# Designing a minibinder for glutathione transferase GstA

The target is glutathione transferase GstA from Pseudomonadota: MKLYYSPGACSQAPHIILNETNAEFELVKVDLATKITEHGEDFTKINPNGYVPALQMDNGEVLTEGVAIMQYLADLAPEKELAPKNATFARAKLQERLNYLTSELHKGFVPLFSDVSEQIKAGAKGNLAIKFSYLDSIIKQNSYLADSKFSIADAYLFVISNWTKMTGIDLSQWQNVSSLVSKVFNREAVQKTLNTEGLLA

The starting binder is: SKEVERRLKFLKSAMNGHAVSKDIRARLAEKYGPDATKPFTAEDVLRSGVKKLGKSEEDVLREILGDLRKNRREFVEQR

Folding the sequences together gives this model.
């Protein structure tokens, strides 16, 4: 399997899961501005939308969308218990959290990475504070976002939450999110991922 | 000029930002040509870019800042 990725982008979440499952995989770095891979290939031939992550199977088939990729990878290694079994209410609750992360939290960062006014950025920070406060209340009750233990949702939350360091948001305002992000950071598979992406100082 | 100084200050901040500054430096070195095997400053990127592209400092800085803003937007828009 090949994972197409970019350092620190949301592709880091499936990268963590590949390491958590001890999968055999290759990495292909994509320049997000040019859409050219580190091997000089046109990445839009792999994913016409030009987004990472993209997971290419050995037979050449490609799966896109980070939350779909993570669920697929978790289900290939059910003994790792990174997601509840399919067709259960617990899996539906995981999917609820993954959908919230994509549509509310991840998307909520877009203005902070855009060429917009400081007024618009301040509004976006206020909106993100509402989203982080909601997630903090869930984590306070359950210690993890979607389950009573580490899951693919926590890997995705970890990746998004680190963008606070790039956008002038103080994550320490949310003690339970901060605590969870610290626990995820200390996982061996996460350390390996960050090191491979060149993000460990 | 004041506009050049303001843009250069922004570039310095982006090159020394904590989370992705290593990637930004690598991309700047690749396109604008300071030797990536040695430490370089924002002024080195600008000087090398002016020489490599044959454009004014103002035009090179405008191009650099446009690239950085596009790259930041692309970073968050992945899925």
């Amino acid at each position: 399997m090949k994972l197409y990725y970019s350092p620190g982008a949301c592709s880091q979440a499936p990268h963590i899961i590949l390491n958590e499952t001890n999968a055999e995989f290759e990495l292909v770095k994509v320049d997000l501005a040019t859409k050219i891979t580190e091997h000089g290939e046109d990445f839009t031939k792999i994913n016409p939308n030009g987004y990472v992550p993209a997971l290419q199977m050995d037979n050449g088939e490609v799966l896109t969308e980070g939350v779909a990729i993570m669920q697929y990878l978790a289900d290939l290694a059910p003994e790792k218990e990174l997601a509840p079994k399919n067709a259960t209410f617990a899996r539906a609750k995981l999917q609820e959290r993954l959908n919230y992360l994509t549509s509310e939290l991840h998307k909520g960062f877009v203005p902070l990475f855009s060429d917009v006014s400081e007024q618009i950025k301040a509004g976006a920070k206020g909106n993100l504070a509402i989203k982080f406060s909601y997630l903090d209340s869930i984590i306070k009750q359950n210690s993890y976002l979607a389950d009573s233990k580490f899951s693919i949702a926590d890997a995705y939350l970890f990746v998004i939450s680190n963008w606070t360091k790039m956008t002038g948001i103080d994550l320490s305002q949310w003690q339970n999110v901060s605590s969870l992000v610290s626990k995820v950071f200390n996982r061996e598979a996460v350390q390996k991922t960050l090191n491979t992406e060149g993000l460990l100082a | 000029s004041k506009e050049v100084e303001r843009r250069l200050k922004f570039l310095k901040s982006a090159m020394n930002g904590h989370a992705v500054s290593k990637d930004i430096r690598a991309r700047l070195a690749e396109k604008y040509g300071p030797d990536a095997t040695k430490p370089f400053t924002a002024e080195d990127v600008l000087r090398s870019g002016v020489k490599k592209l044959g454009k004014s400092e103002e035009d090179v800085l405008r191009e650099i800042l446009g690239d950085l803003r596009k790259n930041r937007r692309e970073f968050v828009e992945q899925r």

All structures and binding outcomes here are computed predictions, not laboratory measurements.

## The binder's last helix and tail

Can you estimate whether the binder substitution R79->H improves, impairs or maintains binding? It likely impairs it. In the starting model, the terminal R79 rests against target Y51, forms a salt bridge with target E65, and makes backbone hydrogen bonds with target V52 and G66. The variant cannot be placed reliably, perhaps because histidine lacks arginine's reach and dependable charge. The start remains the parent sequence, the best design so far, on which each round builds.

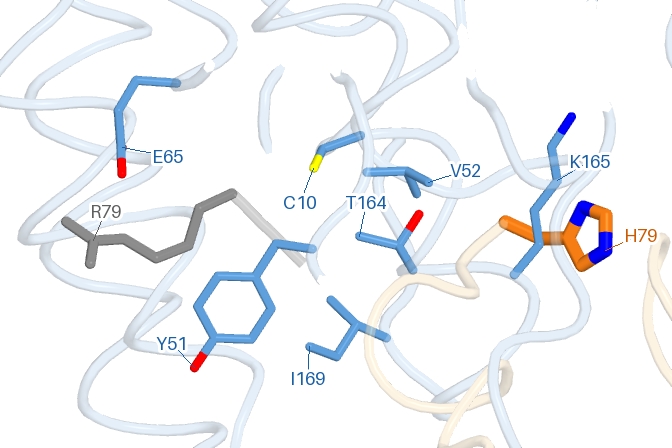
R79->H overlaid on the parent's pose, with the old side chain gray, the new one orange and target residues, including Y51, V52 and E65, blue. In every panel, a dashed line is a polar contact in that particular model; the text goes by what most predictions agree on, which may be fewer bonds.

In the model, does R27->W + R69->K + V76->Y tighten or loosen the complex? It loosens it. In the parent, R27 pairs with target D31, R69 touches target D115, and V76 nestles among target F109, V110, F113 and W163. A lost salt bridge or an oversized tyrosine could be responsible, but the variant's placement is uncertain.

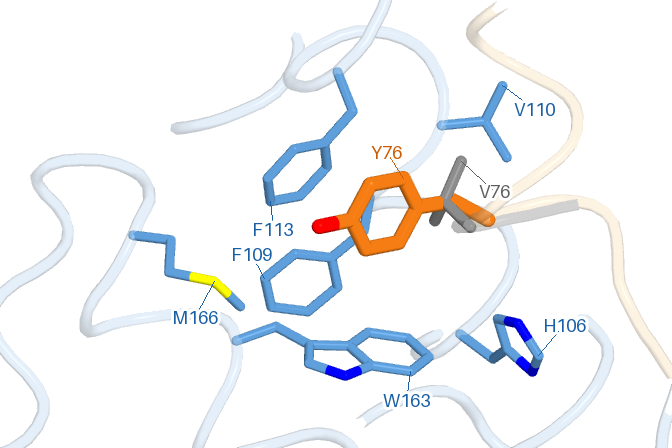
V76->Y among target F109, V110, F113 and W163.

Does F75->I enhance predicted binding? Yes, greatly, and this variant becomes the parent sequence. F75, on the binder's last helix, touches target G8, A9, F113, W163 and M166, while isoleucine keeps only A9 and W163. Elsewhere, binder H18 and K22 gain hydrogen bonds to the backbone of target L199 and G198, although binder E74 loses its salt bridge with target K35. The smaller hydrophobic side chain may let the whole binder settle better.

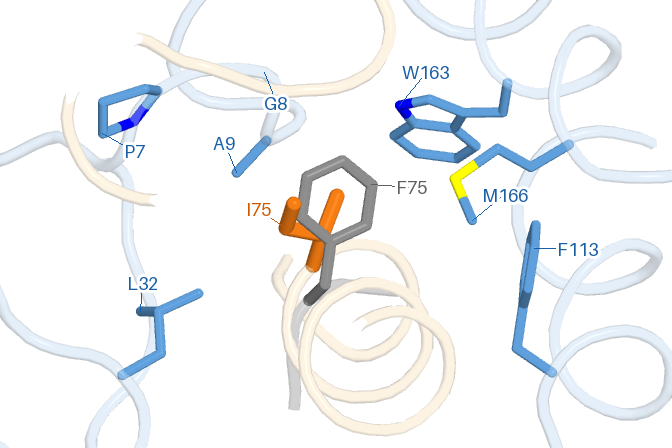
F75->I near target G8, A9, F113, W163 and M166.

Is predicted binding worse or better with A19->V + K22->I + Q78->I? Far worse. The parent's A19 touches target M166, K22 bonds to target G198, and Q78 lies against target L32, Y51 and V52. No trustworthy pose emerges for the variant. Isoleucine cannot reproduce glutamine's side-chain hydrogen bond to the target V52 backbone, though any of these substitutions could contribute.

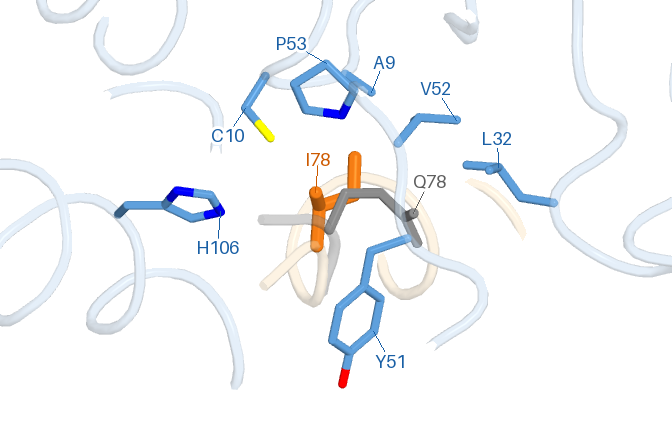
Q78->I overlaid on the parent's pose near target L32, Y51 and V52.

Would you expect D23->E + I75->V + R79->H to improve, impair or maintain binding? It likely impairs it. Binder E23 preserves a salt bridge with target K29 but loses the packing there, V75 no longer reaches target W163, and H79 trades the salt bridge with target E65 for a hydrogen bond while losing the backbone bond to target G66. These losses may add up.

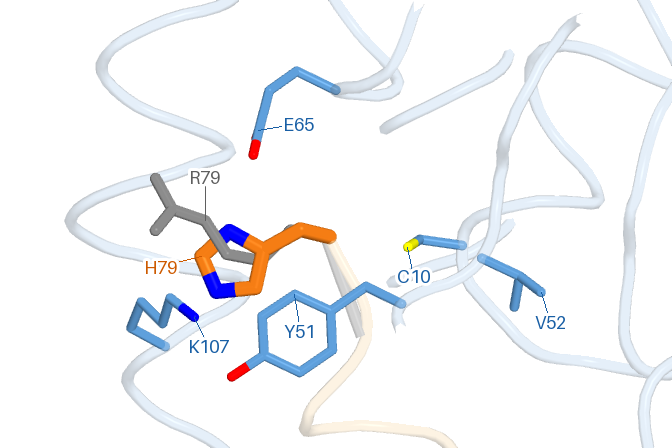
R79->H near target Y51, V52, E65 and K107.

## Around target F113 and M166

Does L68->A tighten or loosen the modelled complex? It loosens it sharply. L68, on the binder's last helix, leans on target M166, and the alanine variant has no dependable placement. Since this substitution comes alone, it suggests that leucine's hydrophobic reach matters here.

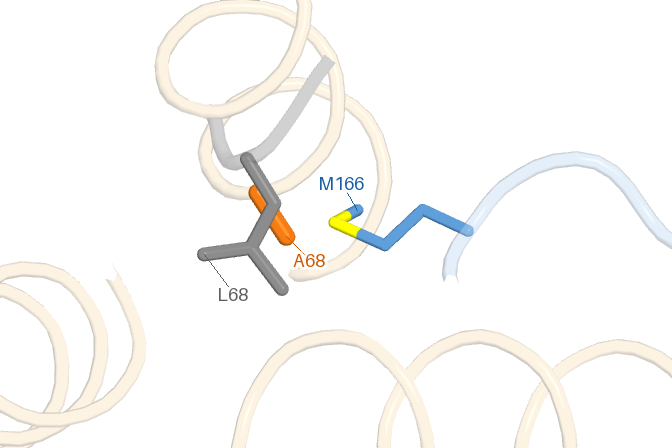
L68->A overlaid on the parent's pose beside target M166.

Is S13->M + D23->G + R72->E predicted to enhance binding? No, it greatly reduces it. In the parent, S13 grazes target K165, D23 pairs with target K29, and R72 lies across target F113 and M166. The new contacts are uncertain, but glycine cannot form a salt bridge, and glutamate may bring charge too near a nonpolar surface.

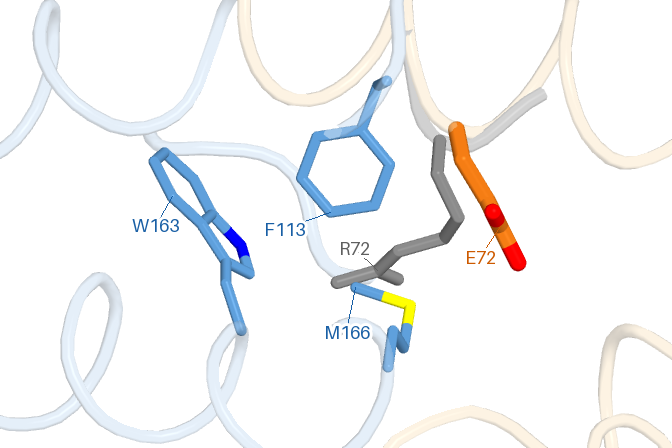
R72->E beside target F113, W163 and M166.

Is modelled binding worse or better with R69->Y + E74->A + E77->W? Much worse. Along the parent's last helix, R69 touches target F113, E74 meets target L32 and A33, and E77 skims target Y51 and V110. The large aromatic rings might crowd the interface, but without a credible pose the cause stays open.

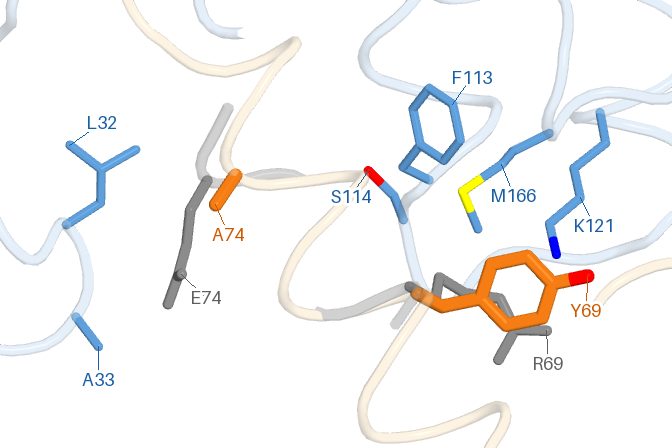
R69->Y and E74->A overlaid on the parent's pose near target L32, A33 and F113.

Can you judge whether F10->P + S13->Y + R72->I improves, impairs or maintains binding? It likely impairs it. Binder position 10 loses its contact with target M166 and only brushes target K165, as position 13 does before and after. I72 retains arginine's contacts with target F113 and M166. Proline may also disturb the binder's first helix, though its effect is not isolated.

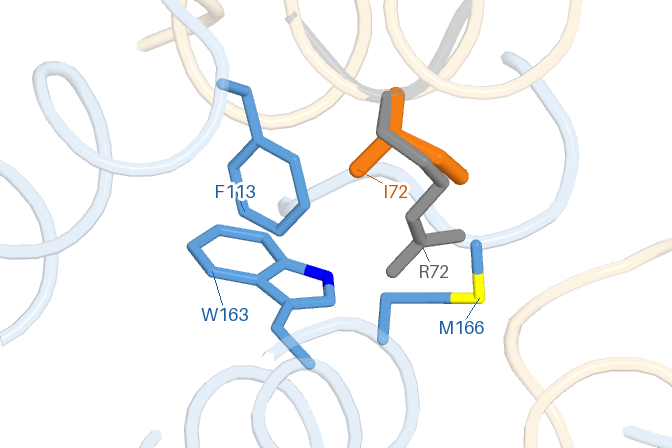
R72->I beside target F113, W163 and M166.

## The tail against target Y51 and V52

In the model, does S21->L + R72->E + R79->H tighten or loosen the complex? It loosens it severely. The parent's S21 touches target L199, R72 covers target F113 and M166, and R79 pairs with target E65. The variant cannot be positioned with confidence. R79->H is already unfavorable alone in the starting design, and the other substitutions may add to the cost.

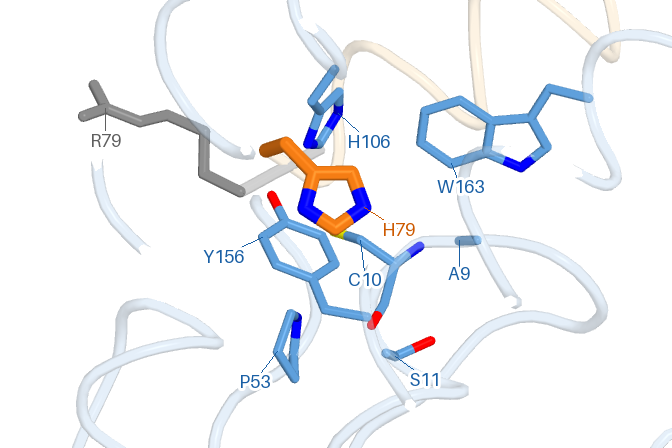
R79->H overlaid on the parent's pose near target C10, P53 and H106.

Does Q78->Y enhance computed binding? No, it reduces it greatly. Binder Q78 fits against target L32, Y51 and V52, bonding to the V52 backbone and, through its own backbone, to target H106. The tyrosine variant finds no convincing pose, plausibly because the ring is too bulky.

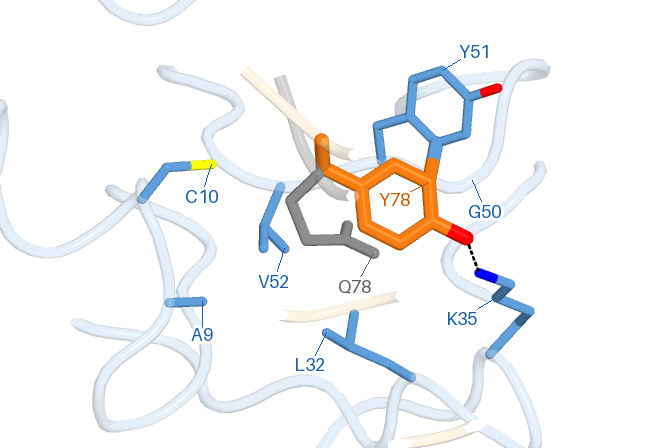
Q78->Y near target L32, Y51 and V52.

Is predicted binding worse or better with Q78->S? Far worse. Serine keeps those hydrogen bonds and the contact with target Y51, but stops packing against target L32 and V52. Hydrogen bonding alone therefore seems insufficient: the site appears to need glutamine's length and shape too.

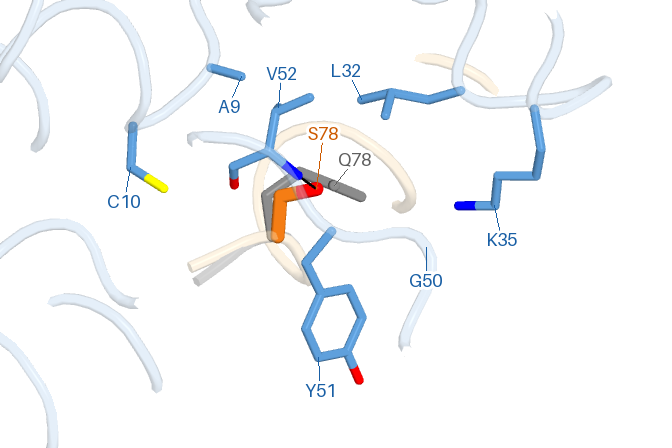
Q78->S near target L32, Y51 and V52.

## Around target W163, K165 and L199

Would you estimate that H18->P improves, impairs or maintains binding? It likely impairs it. H18, in the loop after the binder's first helix, touches target L199 and L200 and bonds to the L199 backbone. Proline cannot donate that hydrogen bond and meets target K165 instead. Binder K22 also loses its bond to target G198, and a new one from binder R73 to target S114 apparently fails to compensate.

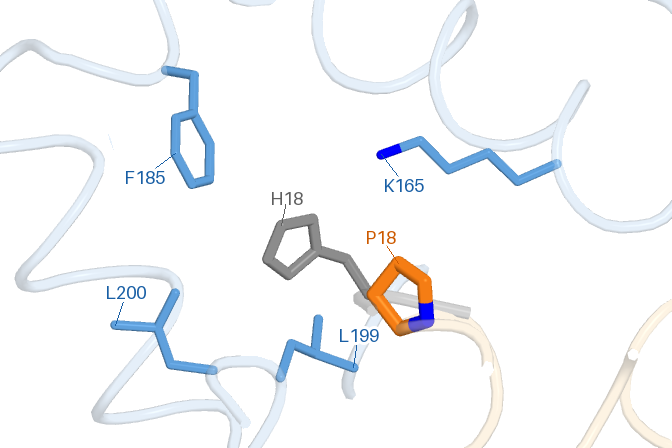
H18->P near target K165, F185, L199 and L200.

Does R72->M tighten or loosen the computed complex? It tightens it greatly, giving a new parent sequence. Methionine keeps the contacts with target F113 and M166 and adds W163. Binder G17 also gains a backbone hydrogen bond to target K165, and binder I75 reaches target G8. A flexible, uncharged side chain probably suits this hydrophobic patch better than arginine does.

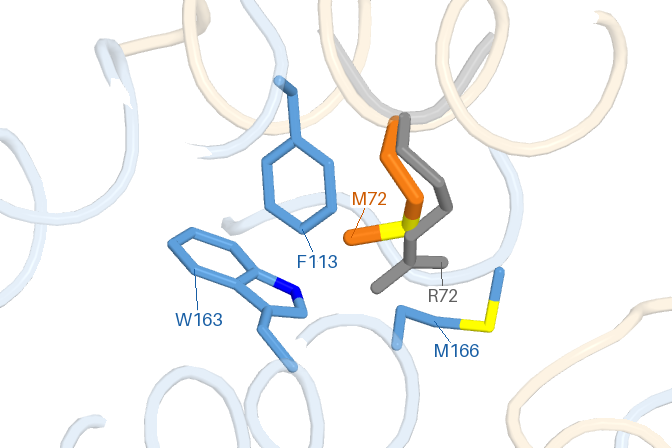
R72->M beside target F113, W163 and M166.

Is G17->Q + K22->Y + M72->V expected to enhance binding? No, it reduces it sharply. The shorter V72 misses target W163. Q17 touches target K165 and M166, and Y22 touches target G198, but both positions lose their backbone hydrogen bonds. Binder H18 also loses its bond to target L199, so the cost may be shared among several sites.

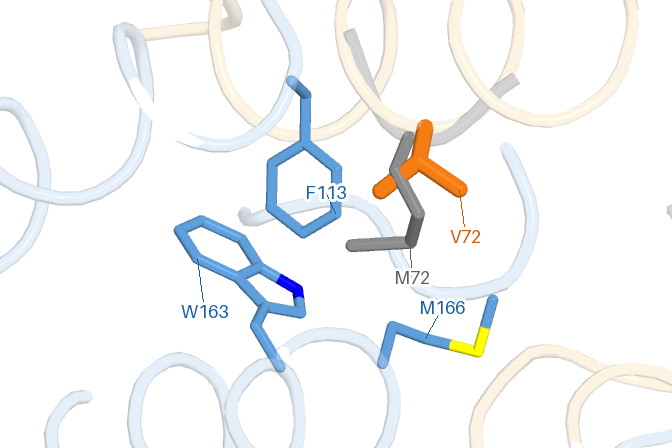
M72->V beside target F113, W163 and M166.

Is predicted binding worse or better with F10->L + H18->P + E74->L? Better, and all three are kept. L10 still touches target M166, and L74 offers a nonpolar side chain to glutamate's former neighbors, target L32 and A33. Binder position 18 moves from target F185, L199 and L200 to G8, N162 and W163. Binder G17 loses its hydrogen bond with target K165, while binder S13, A14 and N16 gain their own. Proline is unfavorable alone in an earlier parent, so its effect may depend on context, or the leucines may outweigh it.

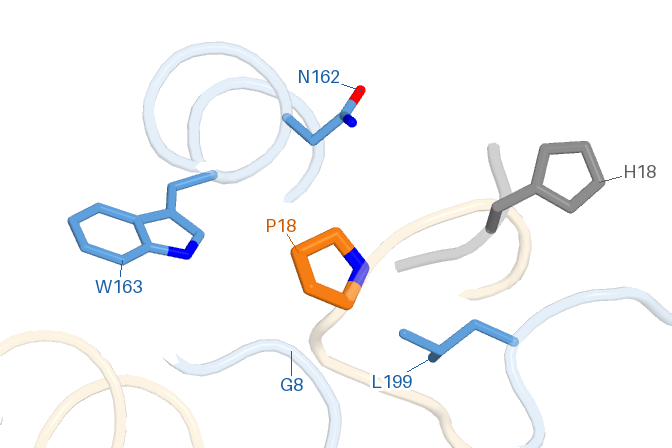
H18->P near target G8, N162, W163 and L199, with the old binder overlaid on the new pose.

## The whole interface

The best design, predicted to bind far better than the start, carries F10->L + H18->P + R72->M + E74->L + F75->I: SKEVERRLKLLKSAMNGPAVSKDIRARLAEKYGPDATKPFTAEDVLRSGVKKLGKSEEDVLREILGDLRKNMRLIVEQR

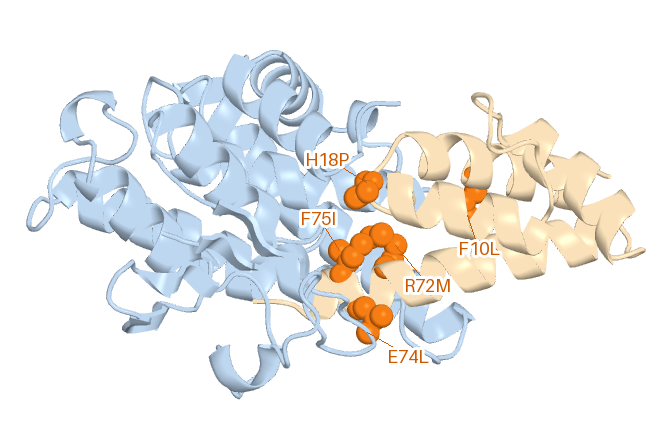
The final complex, with the target pale blue, the binder pale orange and side chains that differ from the start as orange spheres.

The predictions favor well-sized hydrophobic side chains on the binder's last helix, facing target F113, W163 and M166: leucine at 68, methionine at 72, isoleucine at 75 and, less certainly, valine at 76. In the tail, they favor glutamine at 78 for both packing and hydrogen bonding, and arginine at 79 opposite target E65. The best model also has hydrogen bonds to target K165 and G198, and salt bridges from binder D23 and R27 to target K29 and D31.

Single substitutions argue against alanine at binder position 68, arginine at 72, phenylalanine at 75, serine or tyrosine at 78, and histidine at 79. Combined substitutions give weaker grounds for avoiding proline at 10, glutamate or valine at 72, and tyrosine at 76.